This chapter concerns the virulence factor mviM homolog from Enterobacterales and a 70-residue minibinder directed at it.

Target sequence: MSKLRIGVVGLGGIAQKAYLPILSQAVDWQLVGGFSPNQQKAQPVCDSYRMPYFSRLDSLAQQCDAVFVHSSTASHFQVVGELLAQGVHVYVDKPLAETLDQGEQLIELAAKQGVALMVGFNRRFAPLYRQLKQQMQLPASIRMDKHRANSVGPKDLRFNLAG

Starting binder sequence, the first reference: RRRDVDVFLVRLLERDPRTGRLQVVREVEVVRPPDPARRNRRYIGAILRIIARAHRGRIPLFVEAERVRR

Predicted structure:
């Protein structure tokens, strides 16, 4: 089976501290390259992770199955939108977008393109994302079993998302 | 003796073609070990597995990941 081709947009502190050290390990995927608008700052980061720098987002997208987006929130609507429109799976740092309308447009585009759109949350939902969920689905389907969060036990081994 | 162990709840959402509404089709708990590097590896690995499944099945997914403390 061919490896999943992964790109990175946004090469600042979050990408360098949390994502690139893992993505560069090239286990069951291929790290294709990175993009950010400031080539002078981005090129050394790409070199240190032994991946190509891409000067245009569309060029990176053409080489990728999926892209991790760690750029500024203000850039999310344009960047994620362009990636989804090209049929690329997207992981993006919270929040998904600056407005509810933008967020809904991105979700609809992902559905149209048949690709995954994933939003990374750390400790709590962003207010914008919570509002988006309330407008788009019934709350009962989101309930969490909070009592499992108080312990590390055998059921934690059942839910194996390799980390 | 208490360890700071975070649990991530990853929800996969799919738009129901009949109603047009997003619904949760799968929830997975991910135990986070205290070591930040091992924690990030597990989290990112889970994201990549979800992407790989969506890629092979050509299934439009909306996925959210929530950090649940305790």
């Amino acid at each position: 089976m061919s490896k999943l081709r992964i790109g990175v947009v946004g090469l600042g502190g979050i990408a360098q501290k949390a994502y690139l050290p893992i993505l560069s390990q090239a286990v069951d995927w291929q790290l294709v390259g990175g993009f950010s608008p400031n080539q002078q700052k981005a090129q050394p980061v790409c070199d240190s992770y032994r991946m190509p720098y891409f000067s245009r987002l569309d060029s990176l997208a053409q080489q990728c199955d999926a892209v991790f987006v760690h750029s500024s929130t203000a850039s999310h609507f344009q960047v994620v939108g362009e990636l989804l429109a090209q049929g690329v799976h997207v992981y993006v740092d919270k929040p998904l977008a600056e407005t509810l309308d933008q967020g809904e447009q991105l979700i609809e585009l992902a559905a149209k393109q048949g690709v995954a759109l994933m939003v990374g949350f750390n400790r709590r939902f962003a207010p914008l994302y919570r509002q988006l969920k309330q407008q788009m689905q019934l709350p009962a389907s989101i309930r969490m079993d909070k009592h499992r969060a108080n312990s590390v036990g055998p059921k934690d081994l059942r839910f194996n998302l390799a980390g | 003796r208490r360890r700071d162990v975070d649990v991530f709840l990853v929800r996969l959402l799919e738009r129901d073609p009949r109603t047009g509404r997003l619904q949760v089709v799968r929830e997975v708990e991910v135990v986070r070990p205290p070591d930040p590097a091992r924690r990030n590896r597990r989290y990112i690995g889970a994201i990549l597995r979800i992407i790989a499944r969506a890629h092979r099945g050509r299934i439009p997914l909306f996925v959210e990941a929530e950090r649940v403390r305790r």

The structures and the binding effects described here are all computed predictions; none has been measured.

## Round 1: Ile47Val + Pro60Glu

The Ile47Val + Pro60Glu variant is predicted to lose affinity for the target, so the reference stands. In the reference, Ile47 on helix 1 lies against the target's Phe68, Tyr91 and Met118, while Pro60, in the loop before strand 3, rests on target Ala111 and Gly114. The variant's placement is too uncertain for its new contacts to be read. A plausible reason is that valine fills less space and glutamate brings charge to a nonpolar spot.

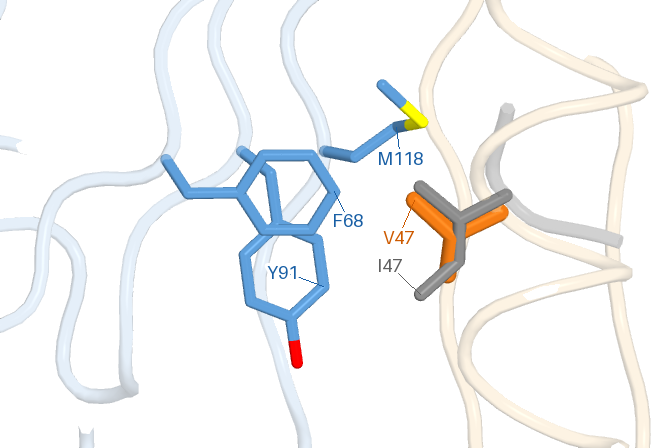
Ile47Val, with the old side chain in gray, the new one in orange and target residues Phe68, Tyr91 and Met118 in blue. Here and below, any dashes link polar atoms that lie close in one sampled model; the text follows the consensus of the predictions, so the two can differ.

## Round 2: Asp4Arg + Arg49Ser

For the binder in complex with the target, Asp4Arg + Arg49Ser is predicted to be a strongly affinity-enhancing change, and both substitutions enter the reference. Residue 4 lies in the N-terminal loop and residue 49 on helix 1; neither holds a steady target contact before or after. The binder shifts, however. Phe8 now meets target Phe121, Asn40 meets target Ala18, and the backbone of Ala65 hydrogen-bonds to target Lys94. These gains accompany the improvement, but the contacts do not show how the two substitutions bring them about.

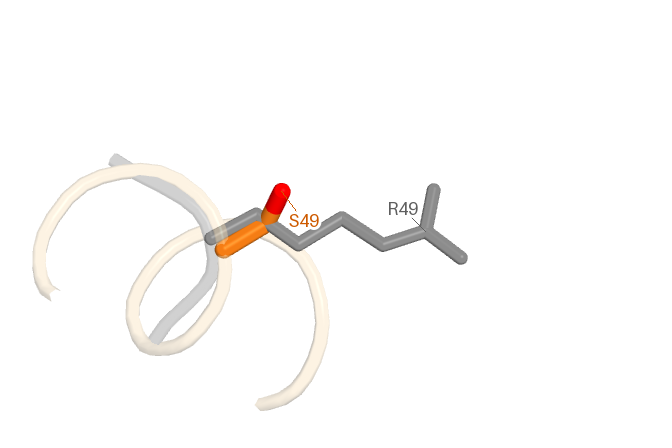
Arg49Ser, with the old binder laid onto the new pose and no target residue close enough to be drawn.

## Round 3: Leu22Phe + Ile51Met

It is through Leu22Phe + Ile51Met that the binder is modified, and its affinity for the target is predicted to fall sharply; the reference is kept. Leu22 on strand 2 touches target Ile107 and His147. Ile51 on helix 1 sits among the target's Leu4, Ala66, Phe68, His89 and Met118. No reliable pose emerges for the variant. Since both new side chains are still nonpolar, a poorer fit of size and shape is a likelier cause than polarity.

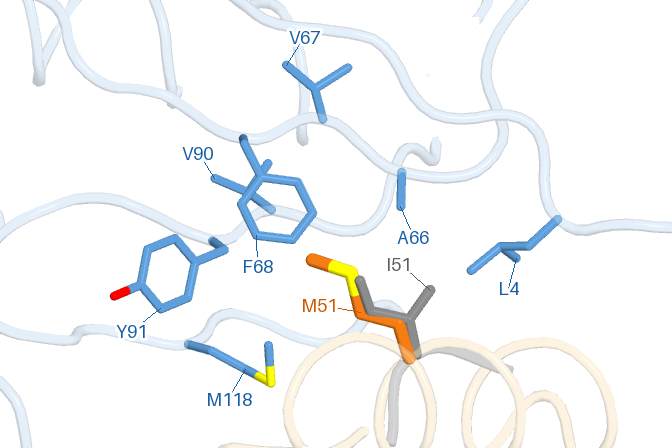
Ile51Met, with target residues including Leu4, Ala66, Phe68, His89's neighbor Val90 and Met118.

## Round 4: Leu61Ala + Glu64Lys

The Leu61Ala + Glu64Lys variant is predicted to lose much of its affinity for the target, and the reference is unchanged. Both residues belong to strand 3. Residue 61 keeps its backbone pairing with target Leu117, but Glu64 gives up its contact with target His147 when it becomes lysine. The pose also shifts, costing Arg15 its salt bridge with target Glu104, Asn40 its contact with Ala18, and Ala65 its backbone bond to Lys94. Alanine's smaller nonpolar surface may contribute.

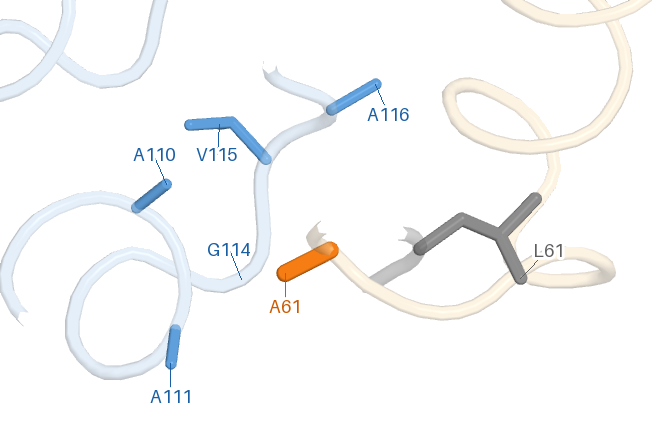
Leu61Ala, with the old binder laid onto the new pose and target residues Ala110, Ala111, Gly114, Val115 and Ala116.

## Round 5: Leu13Tyr + Ala65Ile

For the binder in complex with the target, Leu13Tyr + Ala65Ile is predicted to be an affinity-enhancing change, and both substitutions join the reference. On strand 1, Leu13 touches target His147, whereas Tyr13 has no steady partner. On strand 3, residue 65 keeps its backbone pairing with target Val119 and adds Phe121, but loses the bond to Lys94. Elsewhere, Tyr43 gains target Tyr19, Arg56 gains Met1, and Leu61 gains backbone pairing with Val115; Phe8 loses Phe121 and Ile51 loses Phe68. The fuller strand pairing may outweigh these losses.

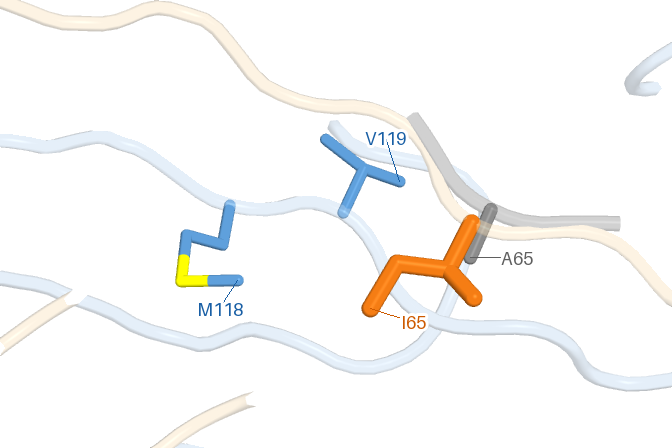
Ala65Ile, with the old binder laid onto the new pose and target residues Met118 and Val119.

## Round 6: His55Tyr + Arg70His

It is through His55Tyr + Arg70His that the binder is modified, and its affinity for the target is predicted to drop steeply, leaving the reference in place. His55, on helix 1, lies against target Leu4, Asp65 and His89 and hydrogen-bonds to His89. Tyr55 keeps the first two neighbors but loses His89 altogether, a likely part of the cost. Residue 70, in the C-terminal loop, has no steady contact either way. Arg56, Pro60 and Leu61 also lose contacts with target Met1, Ala111 and Val115.

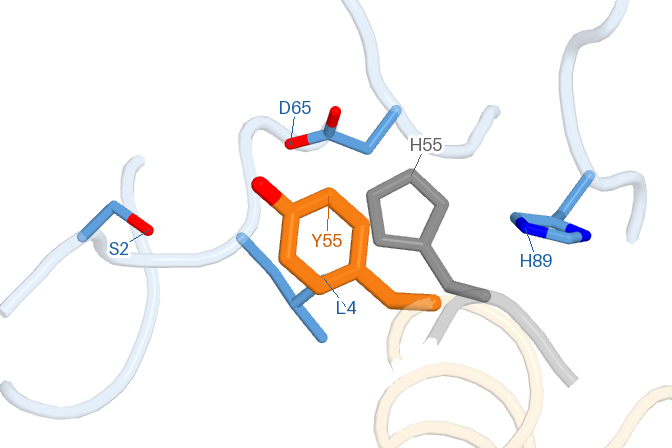
His55Tyr, with target residues Ser2, Leu4, Asp65 and His89.

## Round 7: Arg11Tyr + Arg41Glu

The Arg11Tyr + Arg41Glu variant is predicted to lose a great deal of affinity for the target, and the reference holds. Residue 11, on strand 1, finds no steady partner in either form. On helix 1, Arg41 hydrogen-bonds to target Gln25 and lies along Leu161, while Glu41 only grazes target Ile22. The shorter, oppositely charged side chain probably cannot replace those contacts. Arg56 also leaves target Met1, and Leu61 loses its backbone pairing with Val115.

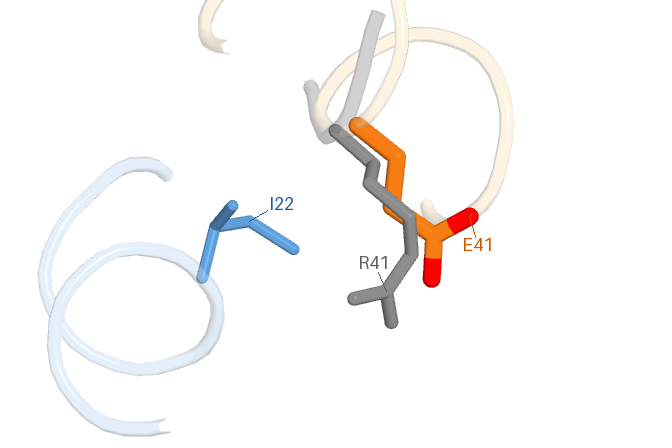
Arg41Glu, with the old binder laid onto the new pose and target residue Ile22.

## Round 8: Glu29Ser + Phe62Ile

For the binder in complex with the target, Glu29Ser + Phe62Ile is predicted to be a strongly affinity-reducing change, so neither substitution is kept. Phe62, on strand 3, covers target Ile107, Leu117 and Val119; Ile62 keeps the first two and loses Val119. Isoleucine's smaller, non-aromatic side chain probably covers this patch less well. On strand 2, Ser29 makes only glancing contact with target Ser151 and Val152. Arg15 loses its salt bridge with Glu108, and Leu61 loses both its pairing with Val115 and its contact with Ala116.

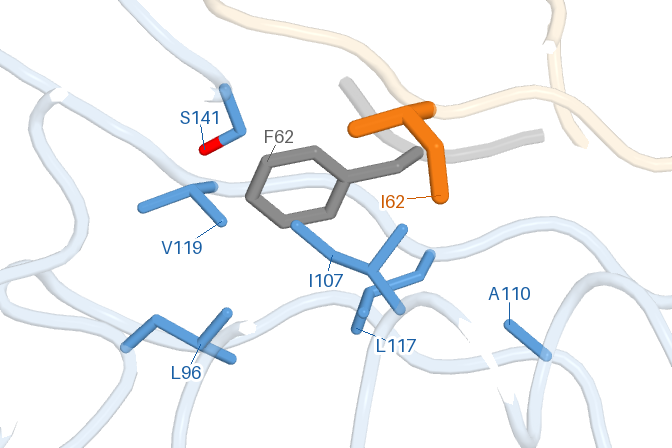
Phe62Ile, with target residues including Ile107, Ala110, Leu117 and Val119.

## Round 9: Ile59Val + Phe62Asn

It is through Ile59Val + Phe62Asn that the binder is modified, and its affinity for the target is predicted to fall by a wide margin; the reference remains. Ile59, in the loop before strand 3, lightly touches target Gly114, Val115 and Ala116, and Phe62 again covers Ile107, Leu117 and Val119. The variant's pose cannot be trusted, so its contacts stay unknown. Polar asparagine is presumably a poor match for the nonpolar surface that Phe62 covers.

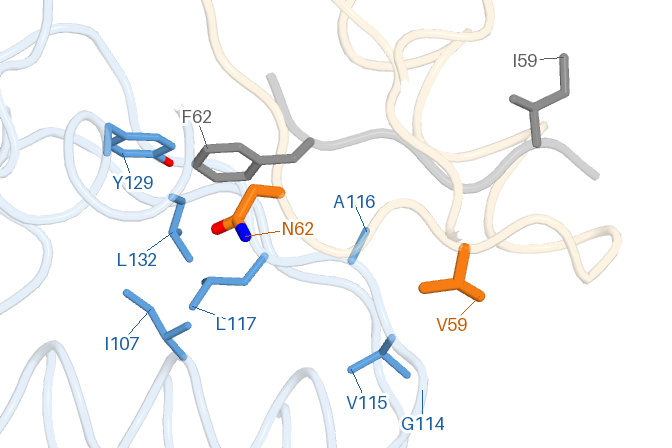
Ile59Val and Phe62Asn, with target residues including Ile107, Gly114, Val115, Ala116 and Leu117.

## Round 10: Ile44Met + Ala46Gln

The Ile44Met + Ala46Gln variant is predicted to lose affinity for the target, and the reference stays as it is. Both positions are on helix 1. Ile44 lies against target Tyr19 and Ile22; Met44 keeps these and adds Leu23 and Phe68. Residue 46 has no steady contact in either form. Ile51 regains Phe68 and Glu66 forms a salt bridge with Lys94, but Leu48 loses Ile6, and Leu61 loses Val115 and Ala116. The losses around Leu61 may outweigh methionine's wider reach.

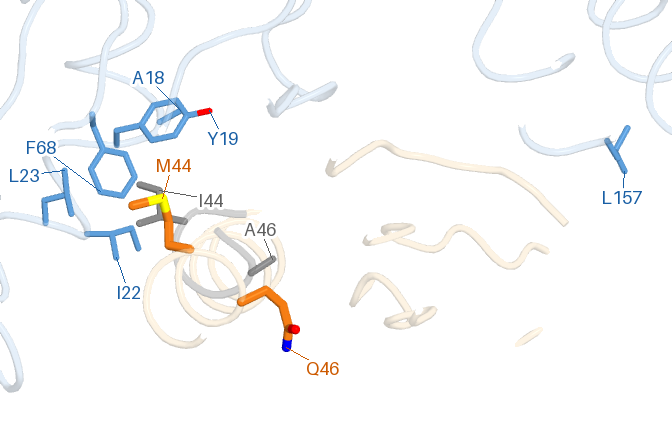
Ile44Met and Ala46Gln, with target residues including Tyr19, Ile22, Leu23 and Phe68.

## Round 11: Arg21His + Ser49Phe

For the binder in complex with the target, Arg21His + Ser49Phe is predicted to be a strongly affinity-reducing change, and the reference is retained. Residue 21, on strand 2, lacks a steady contact before and after. On helix 1, Ser49 rests on target Phe159, while Phe49 lies against Trp29, Pro154 and Leu157. The whole binder adopts a different pose, possibly because the bulky aromatic ring does not fit the original one.

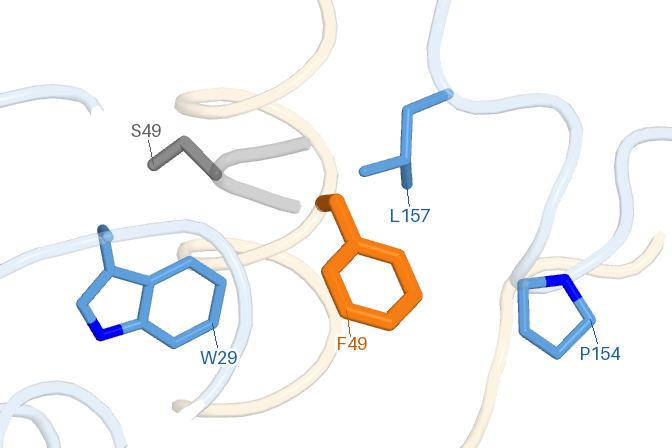
Ser49Phe, with the old binder laid onto the new pose and target residues Trp29, Pro154 and Leu157.

## Round 12: Ile47Lys + Pro60Phe

It is through Ile47Lys + Pro60Phe that the binder is modified, and its affinity for the target is predicted to fall heavily; the reference is not replaced. Lys47 still lies against target Phe68, Tyr91 and Met118, and adds hydrogen bonds to Tyr19 and Tyr91. Phe60 keeps Ala111 and Gly114 and adds Ile107 and Ala110. Yet Tyr43 loses its contacts with Tyr19 and Tyr91, including its hydrogen bond to the latter. Placing a charged lysine in a largely nonpolar patch is a probable cost.

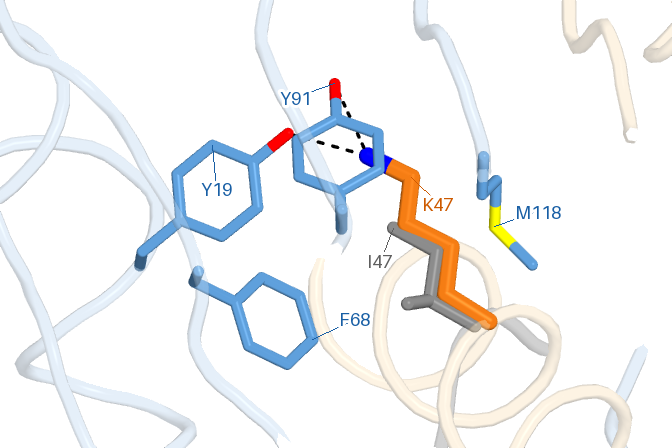
Ile47Lys, with target residues Tyr19, Phe68, Tyr91 and Met118.

## Round 13: Leu48Ile + Glu64Pro

The Leu48Ile + Glu64Pro variant is predicted to lose affinity for the target by a large margin, so the reference is untouched. On helix 1, Leu48 sits against target Ile6, Trp29 and Phe68; Ile48 has no steady contact. On strand 3, Glu64 merely brushes Val119, and Pro64 does not reach it. The binder settles into a different pose. Leucine and isoleucine are alike in size and polarity, so neither property explains the result.

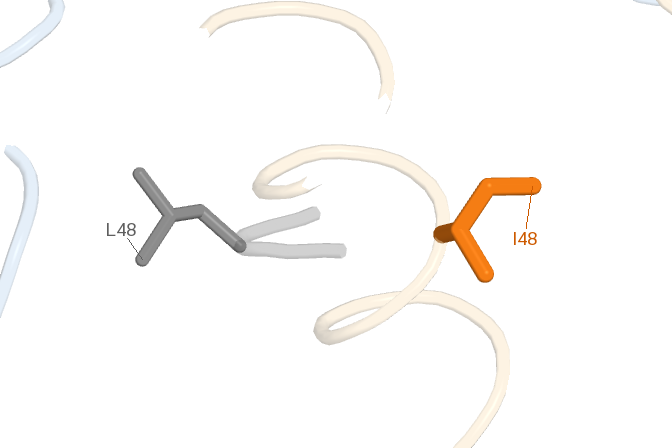
Leu48Ile, with the old binder laid onto the new pose and no target residue close enough to be drawn.

## Round 14: Ser49Arg + Ile65Ala

For the binder in complex with the target, Ser49Arg + Ile65Ala is predicted to be a strongly affinity-reducing change, and the reference persists. Both substitutions restore residues of the starting design. Arg49 loses the contact with target Phe159, and Ala65 only skims Val119 and Phe121, where Ile65 forms backbone pairing. Leu22, Tyr43 and Leu61 also lose Ile107, Tyr19 and Val115 respectively. The weakened strand pairing is a likely contributor.

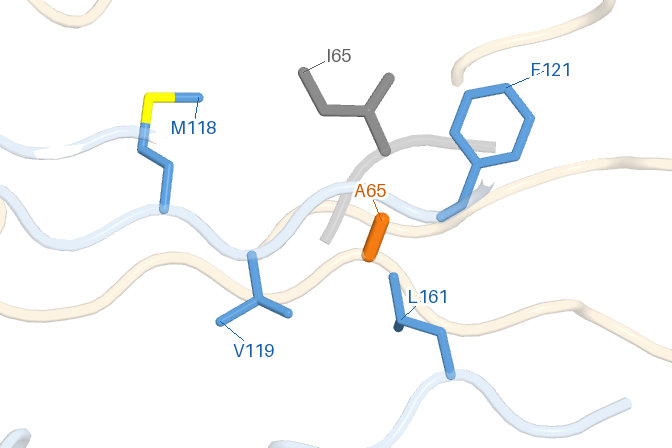
Ile65Ala, with target residues Met118, Val119, Phe121 and Leu161.

## Round 15: Val28Ile + Arg32Ala

It is through Val28Ile + Arg32Ala that the binder is modified, and its affinity for the target is predicted to rise; both substitutions enter the reference. They lie on strand 2, and neither position has a steady target contact before or after. With a shift in pose, Phe8 regains target Phe121, and Ile65 gains a backbone hydrogen bond to Lys94 and contact with Gly120, while Tyr43 loses Tyr19. The contacts do not reveal how the substitutions cause this.

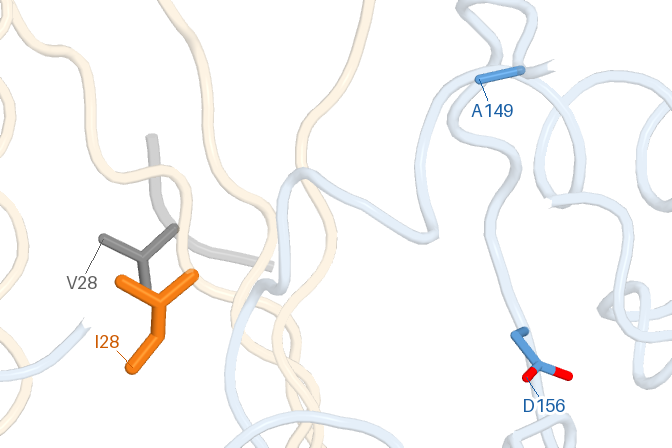
Val28Ile, with target residues Ala149 and Asp156.

## Round 16: Tyr13Trp + Ala54Val

The Tyr13Trp + Ala54Val variant is predicted to lose affinity for the target, and the reference is kept. Tyr13, on strand 1, just reaches target Asp156; Trp13 has no steady contact. On helix 1, Ala54 skims His89 and Ala116, and Val54 presses more firmly on both. Leu61 meanwhile loses Ala116, perhaps because the larger valine crowds it out.

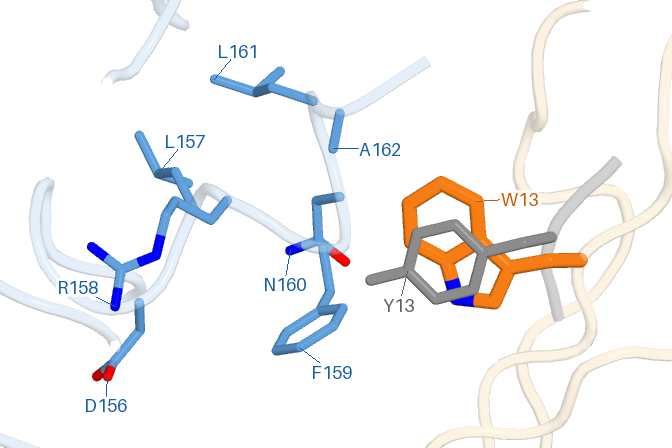
Tyr13Trp, with target residues including Asp156, Leu157, Phe159 and Asn160.

## Round 17: Ala52Tyr + Ala54Lys

For the binder in complex with the target, Ala52Tyr + Ala54Lys is predicted to be a strongly affinity-reducing change, and the reference stands. Both positions are on helix 1. Residue 52 touches target Leu4 in either form, while Lys54 lies against Val115 and Ala116. Ile51 gains Phe68, but Pro60 loses Gly114, and Leu61 loses Val115 and Ala116. The two much larger side chains may disturb this close-fitting region.

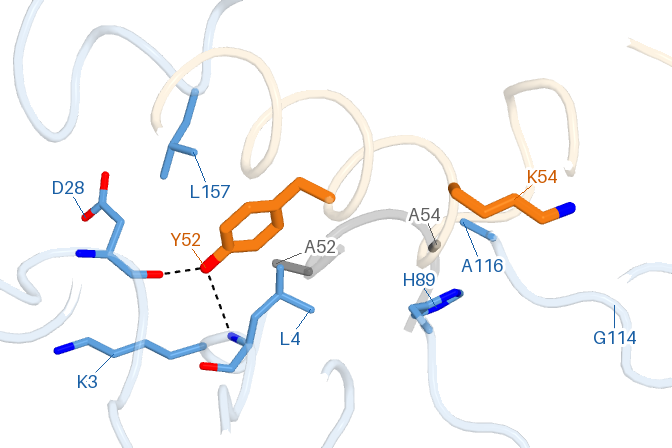
Ala52Tyr and Ala54Lys, with target residues including Leu4, His89, Gly114 and Ala116.

## The resulting design

The best design overall is the reference set in round 15. It carries Asp4Arg, Leu13Tyr, Val28Ile, Arg32Ala, Arg49Ser and Ala65Ile, and is predicted to bind far more strongly than the starting design.

Final binder sequence: RRRRVDVFLVRLYERDPRTGRLQVVREIEVVAPPDPARRNRRYIGAILSIIARAHRGRIPLFVEIERVRR

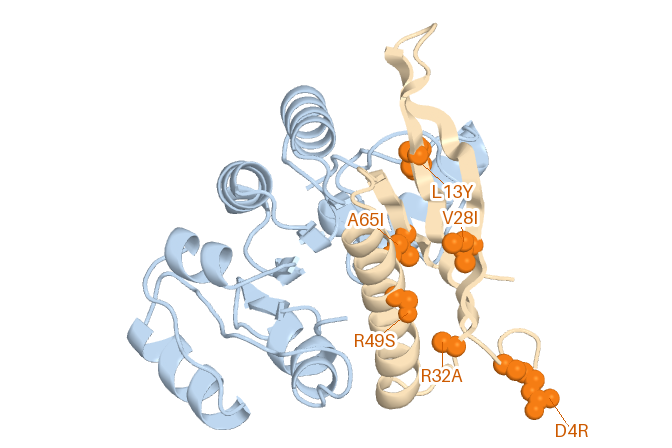
The whole final complex, with the target in pale blue, the binder in pale orange and the side chains that differ from the start as orange spheres.

## What this target wants from a binder

The predictions favor a nonpolar face on helix 1. Ile44, Ile47, Leu48 and Ile51 meet a target surface that includes Leu4, Ile22, Phe68 and Met118, and every replacement tried there fares worse, even conservative ones. Nearby, His55 and Arg41 appear worth keeping for their polar contacts, and Ala54 for its small size.

Strand 3 carries the other half. Its backbone pairs with the target strand from Val115 to Val119, Leu61 and Phe62 supply nonpolar cover, and isoleucine is favored over alanine at 65. At 62, both isoleucine and asparagine fare worse than phenylalanine. Pro60 is best left alone, since neither glutamate nor phenylalanine helps.

What to avoid is charge within the nonpolar patches and bulk where the fit is close. At 49, serine is favored over arginine and phenylalanine. Contacts alone are a poor guide, because several variants gain some and are still predicted to bind less well. All these lessons keep a doubt: every round joins two substitutions, so no single one is proven responsible.